# Reshaping a minibinder on a LIM domain

The surface covered here is a partly hydrophobic run of strands and loops, edged with charged side chains, on a LIM zinc-binding domain-containing protein from Percomorphaceae. A 77-residue minibinder lies across it. All structures and binding effects below are inferred by computation, not observed.

Target: MMHSVSLGSRAGSDITPELSVFQAVCAGCHRMIRDRFLLRVTDGLWHEDCVRCAACGDALTNSCFLRDRKLYCKRDYAE

Starting binder: QSIRRIIRRYMRLLERAIRARERGEPPSPEVPILRVPLSLSDPDASFFDQAVEVIRRGEVRALRAMLASLRELLAAQ

The binder's L34 and V36 pair through their backbones with the target's R40 and L38. Every replacement is in the binder, and each variant is built from and compared with the running best.

## I33P + D42M + R56V

The binder's I33 nestles among target L39, V41 and L60 through C64, making a backbone hydrogen bond to N62. Binder D42 touches target F22, while R56 has no steady partner. What follows from replacing all three?

Predicted binding is much weaker, and no reliable pose emerges. Proline lacks a backbone NH and restricts the chain, which may disrupt the pairing, though the other replacements could contribute.

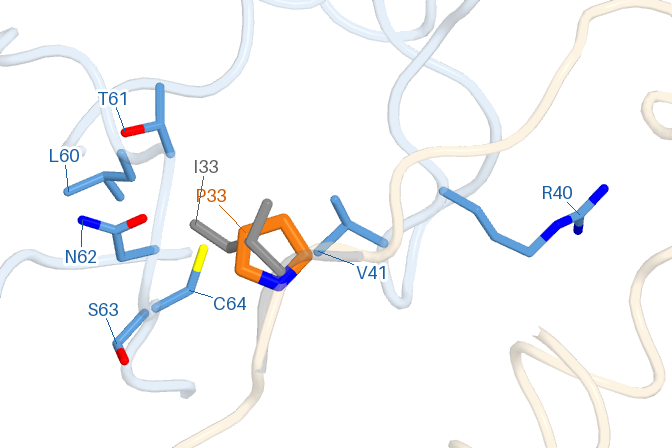
I33P beside target V41 and N62, with the old side chain gray, the new one orange and target residues blue. In every panel, a dashed line is a polar contact in that particular model; some don't hold up in repeat predictions, and the text doesn't count them.

## V31M + L38N + S41F

Binder V31 touches target T42 and L66, binder L38 pairs with the backbone of target R36, and binder S41 meets target F22, L38 and L45. How do these replacements fare?

Predicted binding is essentially unchanged. M31 adds target F65, and N38 hydrogen-bonds to the backbone of target I33 and D35. F41 turns to target D35 and R36, and contacts with F22 disappear. Gains and losses may cancel.

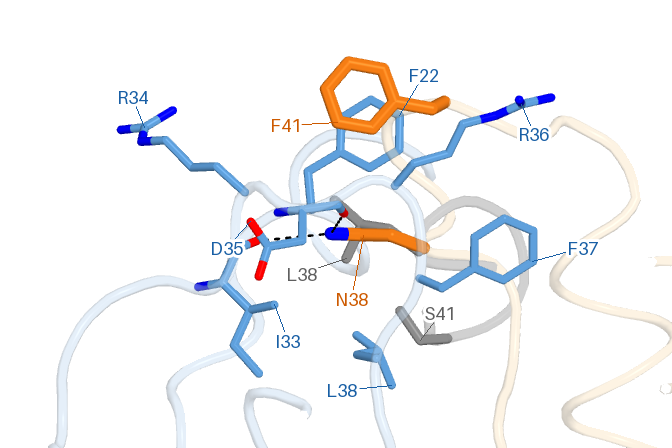
L38N and S41F with target F22 and I33 through L38.

## I33G + L38D + L40E

Binder I33 fills its pocket, L38 pairs with target R36, and L40 only grazes target R40. What do glycine and two acids do?

The predicted loss is large, with no dependable pose. Glycine would empty the pocket and loosen the chain, and D38 might repel target D35, but these effects cannot be separated.

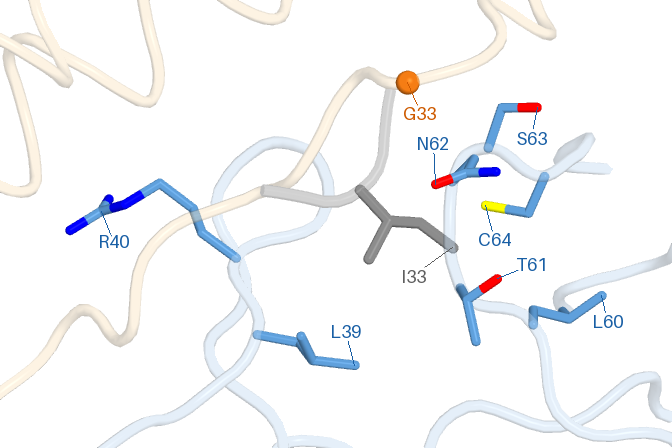
I33G near target L39 and L60, with the variant laid onto the earlier pose.

## E30G + I33V + L38P

Binder E30 hydrogen-bonds to target S63 and rests on F65. What if it changes along with I33 in the pocket and L38 beside target R36?

This is a far poorer predicted binder, again without a trustworthy pose. Valine is a modest trim, so the missing side chain at 30 or proline's constraint on backbone pairing may matter as much.

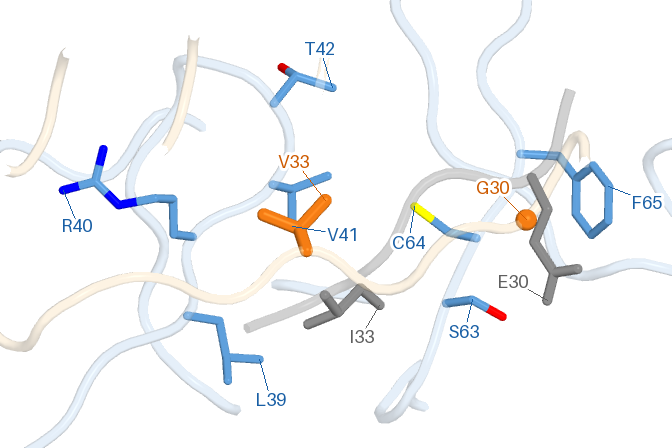
I33V and E30G near target V41, S63 and F65, with the variant laid onto the earlier pose.

## I33T + L34M + S41I

Binder I33 holds the pocket, L34 pairs with target R40, and S41 touches target F22, L38 and L45. What happens with a polar residue at 33 and hydrophobic ones at the other two?

Predicted binding stays about level, so the starting design remains the running best. T33 gives up target L39 and L60 but hydrogen-bonds to the backbone of T61 and N62, perhaps compensating. M34 and I41 keep their predecessors' contacts.

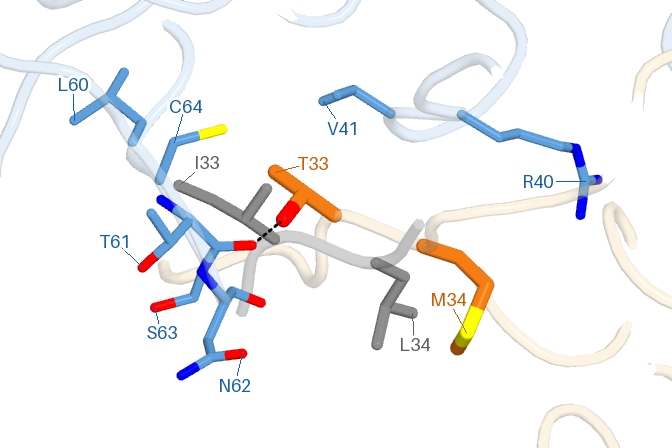
I33T and L34M with target R40, T61 and N62.

## E30D + V52A

Binder E30 meets target S63 and F65, and V52 rests against target T42. What comes of shortening both?

The result is a predicted gain, and both replacements carry forward. D30 keeps the same partners, while A52 now touches target R40. The pose shifts, bringing binder I6 onto target F37 and binder I33 onto target V51, while binder S41 leaves target F22. The smaller side chains may allow a better overall seating.

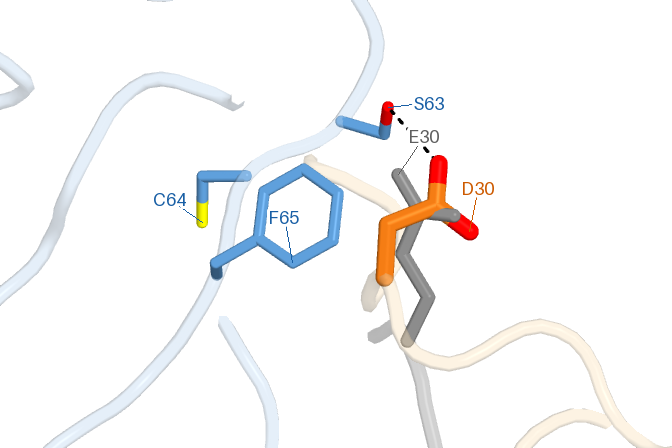
E30D beside target S63 and F65, with the old binder laid onto the new pose.

## S2G + V31A + F48Y

Binder S2 brushes target F37, V31 packs against target T42, C64 and L66, and F48 has no regular partner. How does the design respond?

Predicted binding is weaker. A31 retains its backbone bond to target C64 but loses the packing, while G2 and Y48 make no steady contact. Lost hydrophobic cover at 31 is a plausible cause.

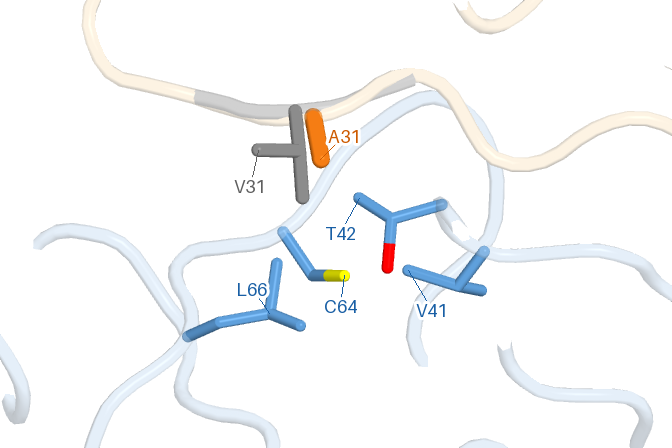
V31A with target T42, C64 and L66.

## P37D + S41N + L73K

Binder P37 lies against target F37, while S41 and L73 have no lasting target contact. What do three polar replacements bring?

They give a poorer predicted binder. D37 forms a salt bridge with target R36, but the pose moves and binder I6 leaves target F37. N41 and K73 find no partners. An exposed salt bridge may not repay the loss of packing and of proline's rigidity.

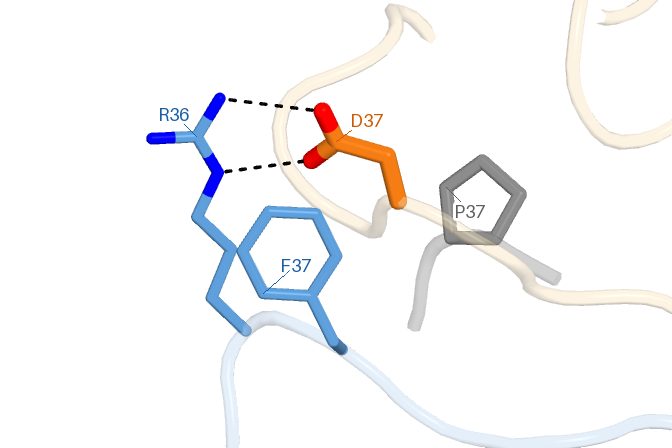
P37D with target R36 and F37.

## D30E + L38R + D49N

Binder D30 bonds to target S63. Binder L38 now touches target I33, R34 and L38, and D49 forms a salt bridge with target R40. What is the effect of restoring glutamate, adding arginine and neutralizing the acid?

Predicted binding is stronger, making this the running best. R38 hydrogen-bonds to the backbone of target R34 and D35, N49 hydrogen-bonds to target R40, and E30 keeps the contacts of D30. Arginine's reach and hydrogen-bond donors plausibly suit this loop, although the pose also shifts and no replacement is isolated.

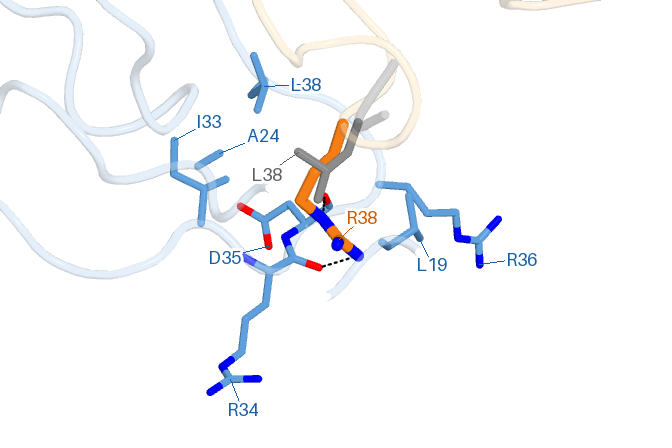
L38R beside target I33, R34, D35 and L38.

## I6Q + V36I + P43A

Binder I6 packs against target F37, V36 against target L38, and P43 against target F22. How much do these particular side chains matter?

Predicted binding falls sharply. I36 preserves the strand contacts, but Q6 and A43 lose their aromatic partners, and binder R38 stops packing against target I33 and D35. Uncovering both phenylalanines may explain much of the loss.

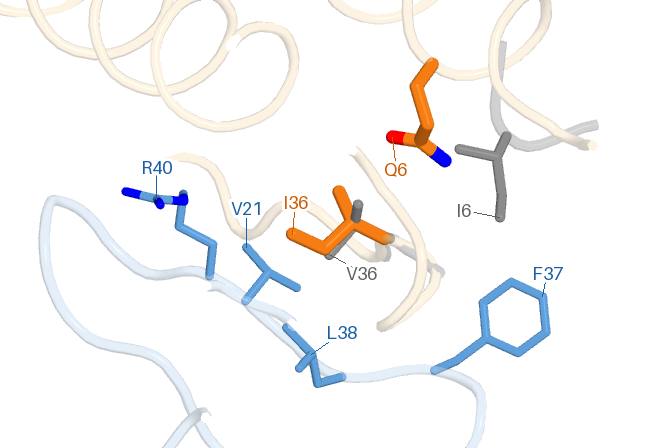
V36I and I6Q with target F37 and L38.

## R38Q + R56K

Binder R38 grips the target loop from I33 to R36, and R56 now touches target T42. What changes when both arginines are replaced?

There is a predicted loss. Q38 still bonds to the loop's backbone, but packs only against target L38. K56 gains a salt bridge to target D43, while binder E53 comes close to that same acid. Thinner packing and like-charge repulsion could both contribute.

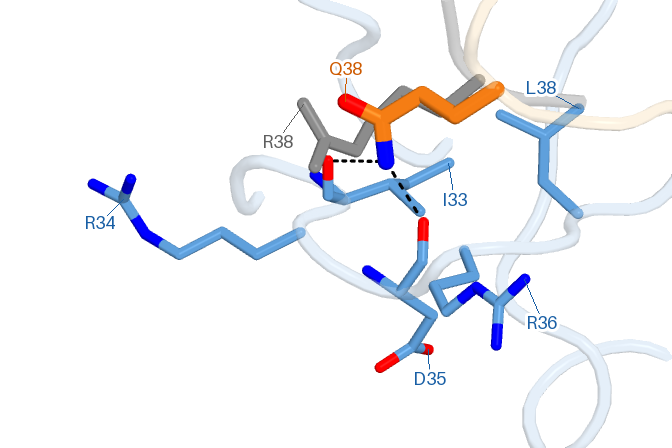
R38Q with target I33 through R36 and L38.

## E30I + V31K + L34I

Binder E30 bonds to target S63, V31 meets target T42 and C64, and L34 pairs with target R40. Where does this combination lead?

It yields a much poorer predicted binder. K31 and I34 keep their backbone bonds, but I30 touches only target F65 and cannot hydrogen-bond to S63. That may matter, as may binder I6 losing target F37.

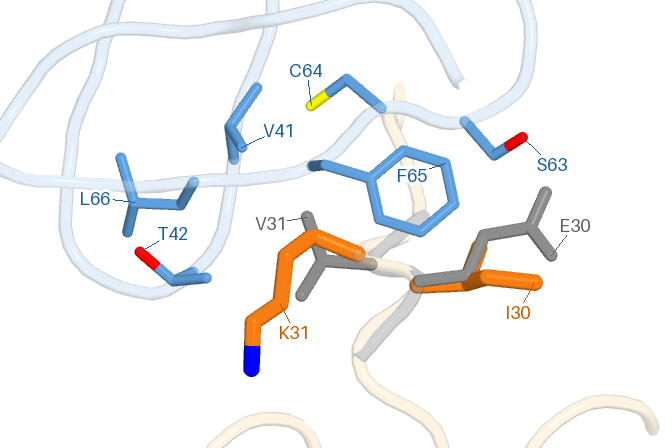
V31K and E30I with target T42, S63 and F65.

## E30T + V31L + S41T

Binder E30 and V31 again sit by target S63 and T42, and S41 touches target L38. What do two threonines and a leucine offer?

Predicted binding is far weaker. L31 reaches target V41 and L66, but T41 loses its contact and T30 retains only target F65. Threonine can hydrogen-bond, yet here it misses S63, suggesting that geometry matters as well as polarity.

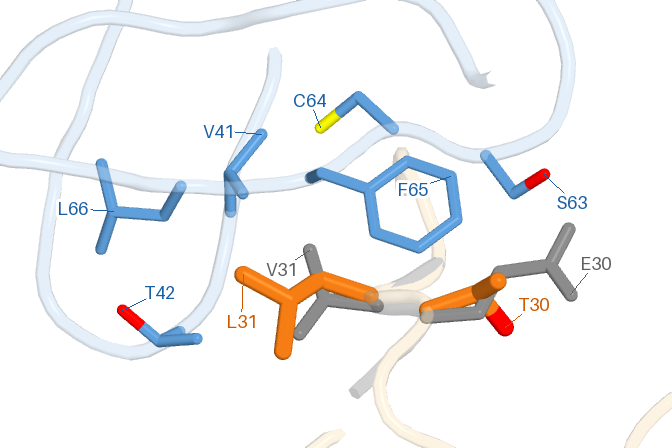
V31L and E30T with target V41, S63, F65 and L66.

## P32E + R35F + N49Y

Binder P32 skims target R40, V41, N62 and S63. Binder R35 lies on target F37 and L39 and forms a salt bridge with E48, while N49 bonds to target R40. What follows when both polar links are exchanged for aromatics?

This is a better predicted binder, and all three replacements are kept. F35 packs against target F37, L39 and E48, whereas E32 and Y49 make only glancing contact. Binder Q1 gains contacts with target D35 and F37. A ring probably suits the hydrophobic patch, though its contribution is not isolated.

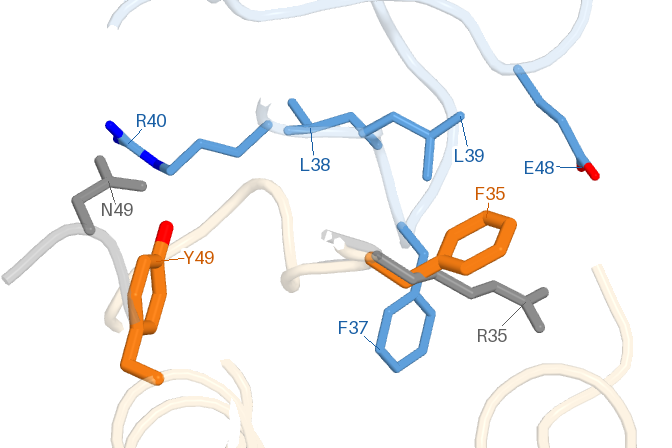
R35F and N49Y with target F37, L39, R40 and E48.

## Q1L + I6V

Binder Q1 touches target D35 and hydrogen-bonds to the backbone of F37, whose ring also meets binder I6. How do leucine and valine compare?

They bring a large predicted loss. Both still touch target F37, but Q1's hydrogen bond disappears, as does a salt bridge from binder R9 to target E48. The first helix may be less securely positioned.

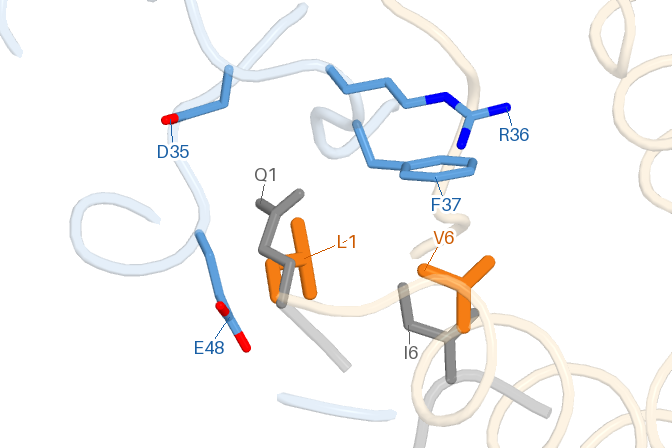
Q1L and I6V with target D35, F37 and E48.

## I3L + E30D + L40F

Binder I3 grazes target R36, E30 bonds to target S63, and L40 has no steady partner. What do these replacements do here?

Predicted binding is much weaker. L3 reaches target F37 and F40 reaches target F22, but the pose shifts, binder Q1 loses its contacts, and D30 misses the hydrogen bond to S63. Aspartate made that bond earlier, so its fit appears to depend on the surrounding design.

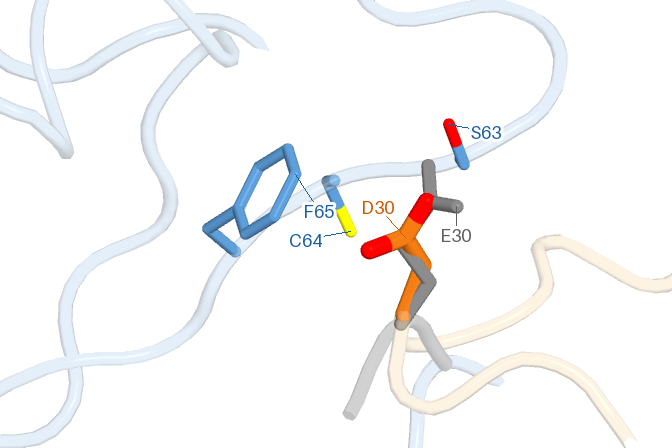
E30D near target S63 and F65, with the old binder laid onto the new pose.

## What the target asks of a binder

The overall best carries P32E + R35F + L38R + D49Y + V52A. It is a far better predicted binder than the start, with a confidently modelled interface.

Final binder: QSIRRIIRRYMRLLERAIRARERGEPPSPEVEILFVPRSLSDPDASFFYQAAEVIRRGEVRALRAMLASLRELLAAQ

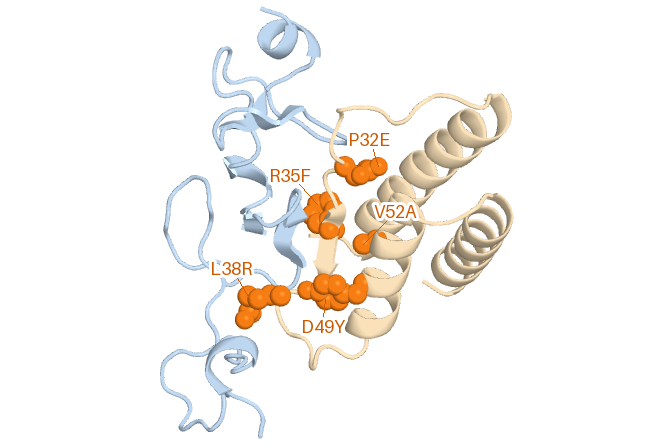
The final complex, with the target pale blue, the binder pale orange and side chains that differ from the start as orange spheres.

The predictions favor a binder segment from 31 to 38 whose backbone pairs with target C64, N62, R40, L38 and R36. Isoleucine at binder 33 fills the central pocket, though threonine is tolerated in one combination. Valine suits 31, and an acid at 30 suits target S63 when it can form the hydrogen bond.

They also favor covering target F37 with binder I6, F35 and P37, with Q1 bonded to its backbone and R38 engaging the neighbouring loop. In the final model, binder R5 and R9 pair with target E48, and binder D42 and D44 with target R36.

The predictions argue against glycine or proline at 33, losing the bond to S63, stripping hydrophobic packing, and adding contacts that displace the first helix. Because replacements come in groups, each preference remains an inference.